# Side-chain replacements in a nanobody against a Helicobacter IraD/Gp25-like domain-containing protein

Target sequence: MYQLSIEENIKRILQTTKHTVPLCPNLGLSQDFIDKPLTQATLLQLKDEILEQIALYEPRINAKDISIEAREGILNIFITTQDTLLQINAL

Starting nanobody (VHH): QVQLQESGGGLVQAGGSLRLSCAASGNTSNIKFMGWYRQAPGKERELVAGIYSDGSITYADSVKGRFTISRDNAKNTVYLQMNSLKPEDTAVYYCAVLKVIDPGGGDSENYWGQGTQVTVSS

Predicted starting complex, target first:
């Protein structure tokens, strides 16, 4: 069975909108973040949702914290886990 | 390539203080996180504290209020001020750095220091 790498799976999660995958409707980010400017409050909500999604759908890591960098239409997610540091480029 | 030099560890009595330093040298462009992990004998490595490039800071719950992380951007150096030390803080402390290698392509690398021993006696 093909299994995505940790980074590939996290990218899939970040590129998926909730309720667009019929067999896994909770997978992905809420529509509330589509085409919205990232305010400080929205950024905190996005961080919380990403942590929840990783906890549900990428159990190979224990994400401790994230930071989000948005510039020029590119969303970079920096994840600290219990023993590694990840960077995910998501758009 | 990034080289990390840790310093400031040692032996201290409970209730005491230590300040750890981690200086990054070499190609330090695009460092997005600098921080500290620790590993005690027989335990898993754990995140202690870190600073992201946007200035945001994270702490492990077990050190909040006792430890303070700070950064000197001119020196590419991160400091961990450890106050009110307890015997359970005894561990090897590792500096950790995330560097983006290809800013547009999503390539990144982790860099880890050699570790500095902190021993807190009761």

The site lay mainly on target strands between Lys64 and Asn89, where nonpolar Phe78 and Leu85 sat among polar and charged residues. The nanobody met it with all three complementarity-determining regions (CDRs) and part of its framework. Numbering is sequential along each chain, not an antibody scheme. All structures and effects on binding here were computed, so they are plausible estimates rather than measurements.

1. The first mutant combined S29F in CDR1 with D54G in CDR2. Ser29 had no stable target contact, and Asp54 only grazed target Ser67. The predicted classification was affinity-reducing. Phe29 found no partner, and Gly54 brushed target Glu69. The cost may have been indirect, since binder Lys32 lost its salt bridge to that glutamate. The starting design remained the current lead.

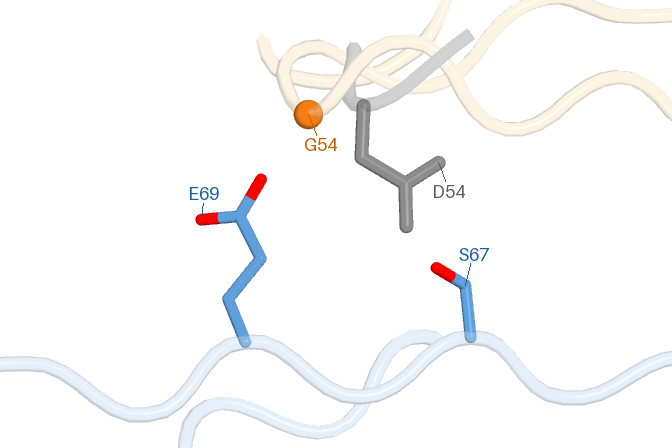
D54G near target Ser67 and Glu69, with the old side chain gray, the new residue orange and the target blue. Only one of the repeated predictions is pictured each time, with dashes for its possible hydrogen bonds; a bond that most other predictions lack is treated as absent in the text.

2. Y52L replaced a CDR2 tyrosine that hydrogen-bonded to target Asp65 and Thr80 and also lay against Ser67 and Phe78. Put simply, Y52L was predicted to make the binder stick more tightly. Leu52 rested on target Asp65, Ile66 and Ser67, while binder Tyr37 and Leu47 gained contacts. Burying a hydroxyl strips away its water, and the tyrosine's hydrogen bonds may not have repaid that cost. This mutant became the current lead.

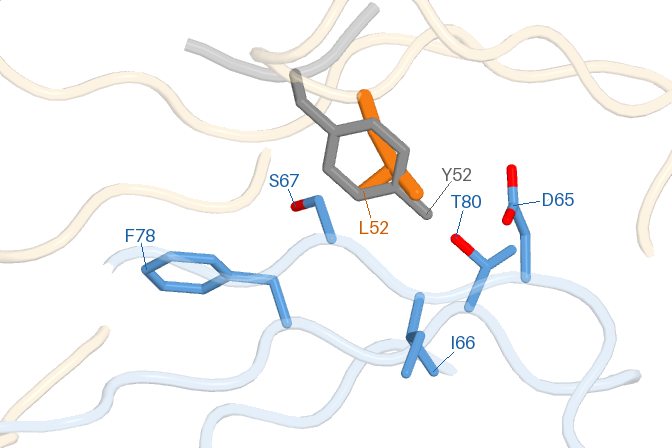
Y52L with target Asp65, Ile66, Ser67, Phe78 and Thr80.

3. K32R changed a CDR1 lysine that formed a salt bridge with target Glu69 and leaned on Phe78. The variant was expected to keep roughly the affinity of the current lead. Arginine made the same contacts, suggesting that either long, positive side chain served. Lys32 was retained.

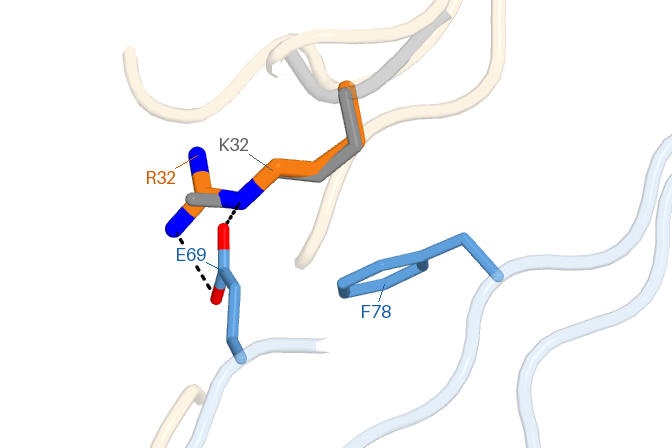
K32R beside target Glu69 and Phe78.

4. N110P replaced a CDR3 asparagine hydrogen-bonded to the backbone of target Leu85. The binder bearing it was predicted to stick worse than the current lead. Proline, which cannot donate a hydrogen bond, hardly reached that leucine, and the missing bond probably explained the decline.

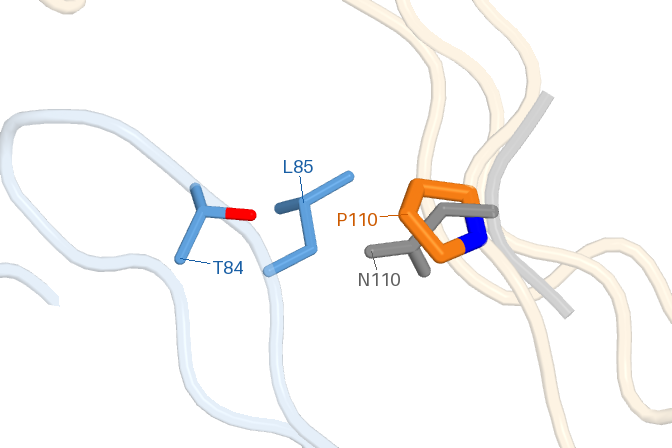
N110P with target Thr84 and Leu85.

5. F33H in CDR1 came with V100P in CDR3. Phe33 had rested on target Thr80 and Leu85, and Val100 on target Phe78. The computed classification was strongly affinity-reducing. His33 met target Phe78, Ile79 and Leu85, while Pro100 shifted to target Gln87. A polar ring in a greasy patch, a constrained loop, or both could have been responsible.

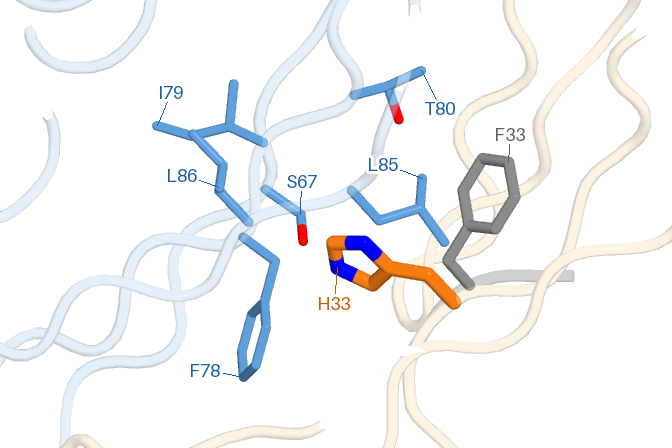
F33H among target Phe78, Ile79, Thr80 and Leu85.

6. G104Y added a ring at a CDR3 glycine that skimmed target Asn89. In short, the modelled binder stuck about as before. Tyr104 hydrogen-bonded to target Glu72 and touched Ile74, but these extra contacts brought no evident benefit, and it was not kept.

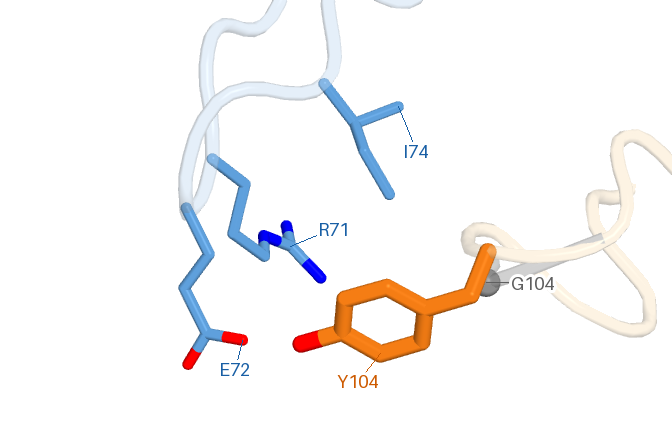
G104Y near target Arg71, Glu72 and Ile74.

7. V100A shortened the CDR3 valine lying against target Phe78. The variant was predicted to match the current lead. Alanine still reached the ring, so valine's branches seemed dispensable. Val100 stayed.

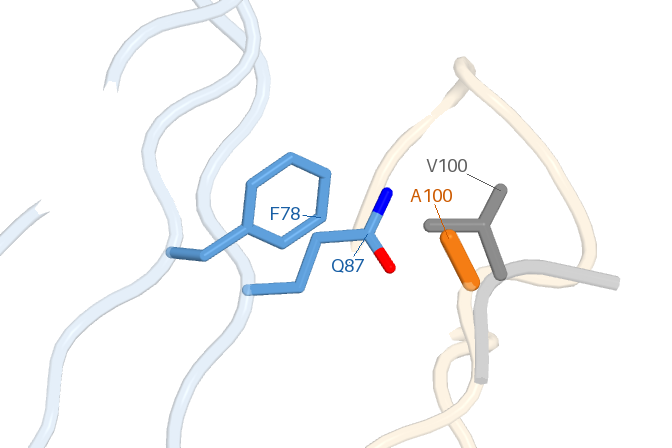
V100A with target Phe78 and Gln87.

8. K32V in CDR1 accompanied G106H, S108L and N110Y in CDR3. Lys32 had paired with target Glu69, Gly106 and Ser108 had engaged target Gln87, and Asn110 had bonded to target Leu85. This binder was predicted to stick far worse than the current lead. It could not be placed reliably on the target, so no new contacts could be read and no single replacement blamed.

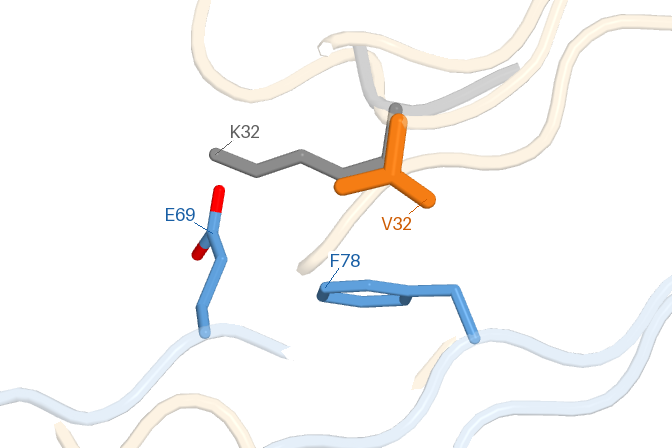
K32V laid onto the earlier design's pose, beside target Glu69 and Phe78.

9. L52Y restored the CDR2 tyrosine, alongside D107L in CDR3. Leu52 had contacted target Asp65, Ile66 and Ser67, while Asp107 grazed target Gln87. The predicted classification was affinity-reducing. Tyr52 regained its hydrogen bonds, and Leu107 remained peripheral. This agreed with mutant 2 in disfavoring tyrosine, although D107L may have contributed.

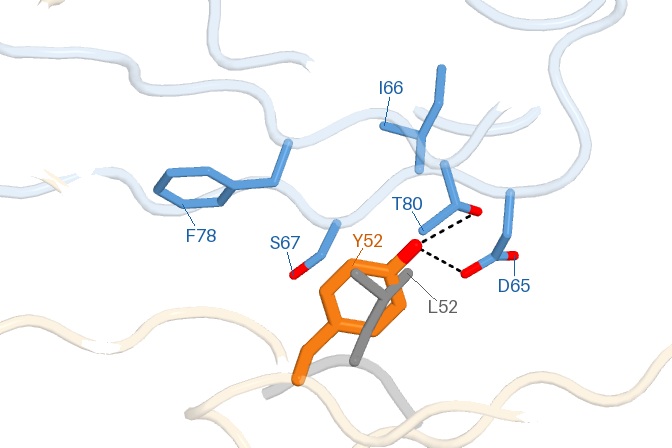
L52Y with target Asp65, Ile66, Ser67, Phe78 and Thr80.

10. S56V replaced a CDR2 serine hydrogen-bonded to target Lys47 and Asp65. Put simply, it made the modelled binder stick far less tightly. Valine lost both bonds and scarcely touched either residue. These charged neighbors probably suited a small hydroxyl better than a branched hydrocarbon.

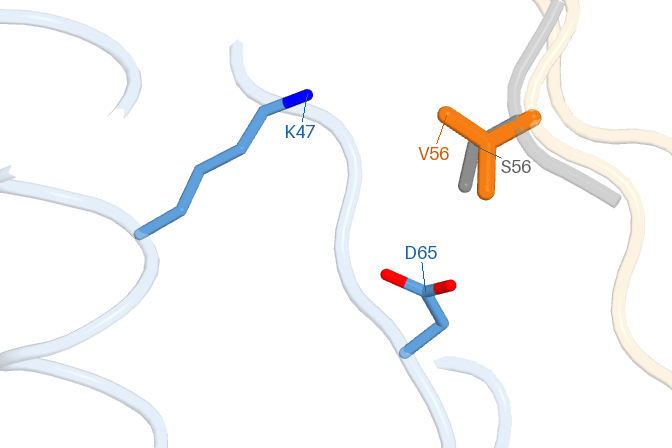
S56V beside target Lys47 and Asp65.

11. L98Y and G106K both altered CDR3. Leu98 had nestled against target Phe78, Leu85 and Leu86, and the Gly106 backbone had bonded to target Gln87. The variant was expected to lose much of its affinity. No dependable binding arrangement emerged, so crowding by either larger side chain was only a conjecture.

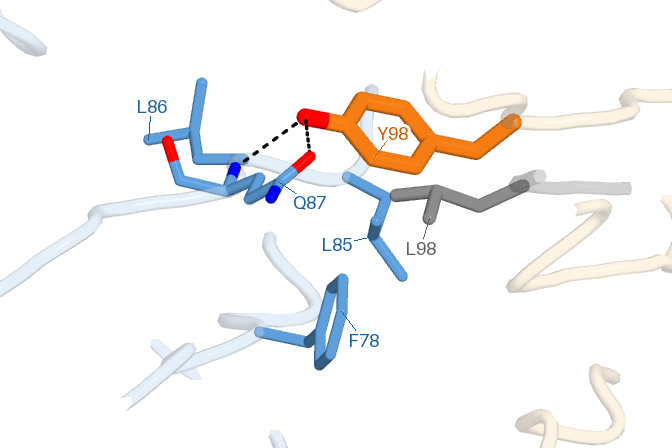
L98Y with target Phe78, Leu85, Leu86 and Gln87.

12. G104A added a methyl group to the CDR3 glycine skimming target Asn89. The binder bearing it was predicted to stick about as well as the current lead. The Ala104 backbone hydrogen-bonded to that asparagine, but, as in mutant 6, the side chain seemed to matter little. Glycine was retained.

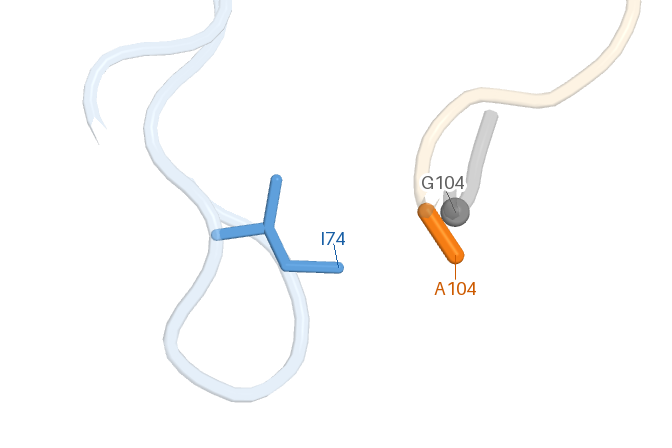
G104A near target Ile74.

13. L98M was paired with P103W in CDR3. Leu98 had lain on target Phe78, Leu85 and Leu86, whereas Pro103 only brushed target Asn76. The computed classification was affinity-enhancing. Met98 kept leucine's partners and added target Gln87. Trp103 spread across target Glu69, Ala70, Arg71, Ile74 and Asn76, hydrogen-bonding to Glu69 and, through its backbone, to Asn76. That broad new surface plausibly helped, although neither replacement was tested alone. Both entered the current lead.

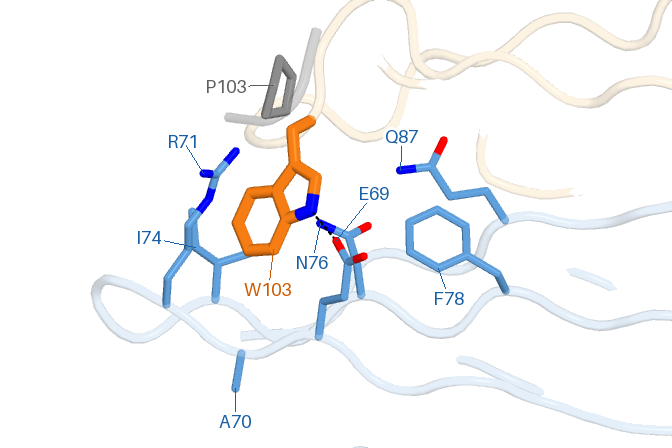
P103W with target Glu69, Ala70, Arg71, Ile74 and Asn76.

14. D54T in CDR2 joined W103F, G104A and D107S in CDR3. Asp54 had rested on target Ser67, Trp103 had covered the patch around target Ile74, and the other two made glancing contacts. In short, this binder was predicted to stick far less tightly. Phe103 lacked the hydrogen bond to target Glu69 and the contact with Ala70, while Thr54 hardly reached target Ser67. Either weakened site could have contributed.

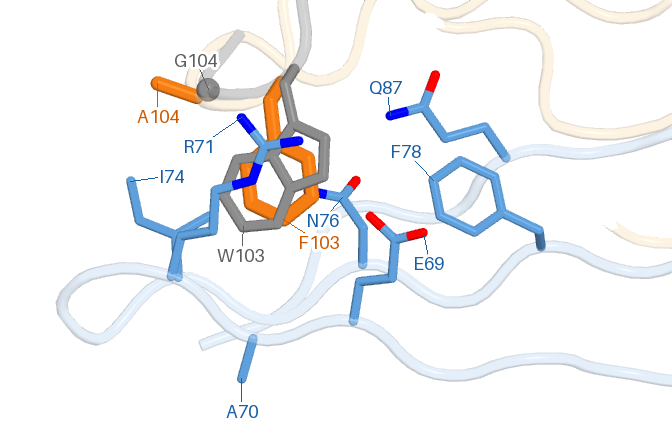
W103F and G104A near target Glu69, Ala70, Arg71, Ile74 and Asn76.

15. G105N changed a CDR3 glycine with no lasting target contact. The variant was expected to retain about the same affinity. Asn105 merely grazed target Asn89, apparently too lightly to matter, and the current lead stood.

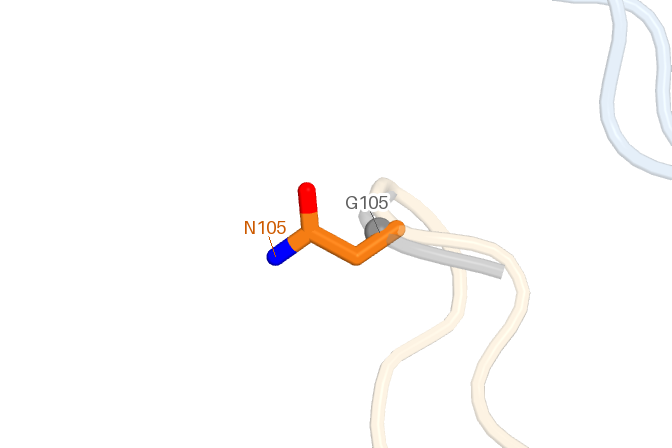
G105N, with no target residue close enough to draw.

16. F33H, S56H, W103H and S108Y spanned all three CDRs. Phe33 had touched target Thr80 and Leu85, Ser56 target Lys47 and Asp65, Trp103 the patch around target Ile74, and Ser108 target Gln87. This binder was predicted to stick far worse than the current lead. His33 lost target Thr80, His56 lost target Lys47, and His103 kept only target Arg71. Together these losses probably outweighed the new contacts of Tyr108 with target Glu7 and Leu86.

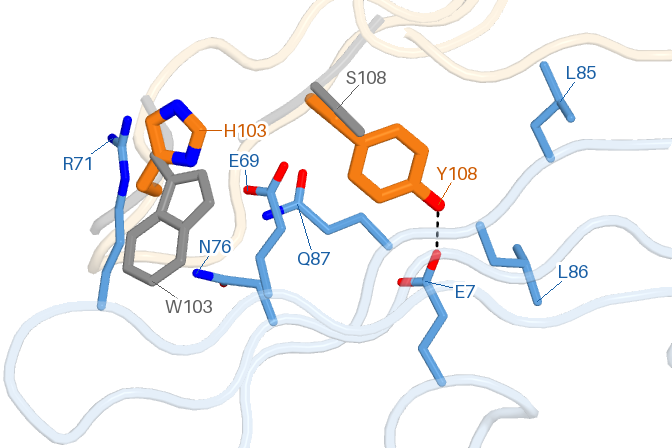
W103H and S108Y with target Glu7, Glu69, Arg71, Leu86 and Gln87.

17. F33I, L52F, V100L and G105N also spanned the three CDRs. Phe33 had contacted target Thr80 and Leu85, Leu52 target Asp65 through Ser67, and Val100 target Phe78; Gly105 had no steady partner. The predicted classification was affinity-enhancing. Ile33 added target Phe78, Phe52 added target Phe78 and Thr80, and Leu100 added target Gln87, while Asn105 stayed marginal. Fuller nonpolar packing probably helped, even as binder Ser56 lost its bond to target Asp65, but individual contributions were unresolved. All four were kept.

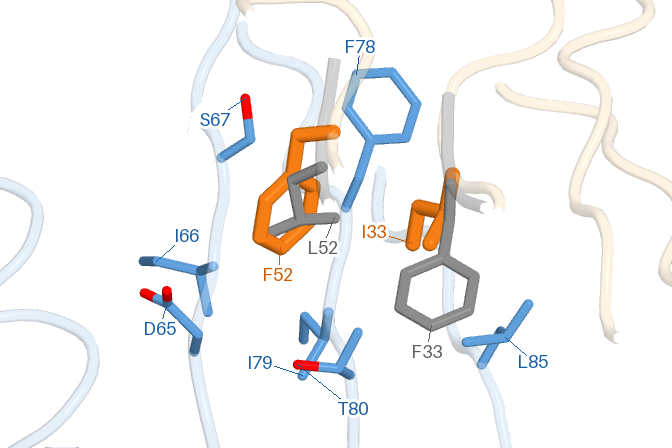
L52F and F33I with target Asp65, Ser67, Phe78, Thr80 and Leu85.

Mutant 17 was the best design overall, with a confidently modelled interface and far better predicted binding than the start. It carried F33I, Y52F, L98M, V100L, P103W and G105N.

Final sequence: QVQLQESGGGLVQAGGSLRLSCAASGNTSNIKIMGWYRQAPGKERELVAGIFSDGSITYADSVKGRFTISRDNAKNTVYLQMNSLKPEDTAVYYCAVMKLIDWGNGDSENYWGQGTQVTVSS

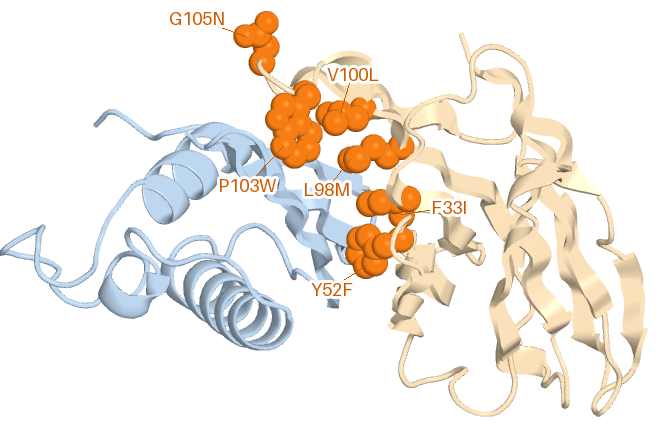
The final complex, with the target pale blue, the binder pale orange and side chains that differ from the start as orange spheres.

The predictions favored a nonpolar center over target Phe78, Thr80 and Leu85, supplied by binder Ile33, Phe52, Met98 and Leu100, with binder Trp103 covering the patch around target Ile74. Most of these arrived in groups, so the evidence supported the combination more than any member. Around that center, the favored binders kept a positive side chain at 32 facing target Glu69, a small polar serine at 56, and Asn110 bonding to the target backbone. Binder positions 104 and 105 tolerated the replacements tried.

The predictions argued against tyrosine at binder position 52, valine at 56 and proline at 110. Less certainly, because they appeared only in combinations, histidine at 33, proline at 100, tyrosine at 98, smaller rings at 103 and bulky residues at 106 were also disfavored. Extra hydrogen bonds alone did not guarantee better predicted binding.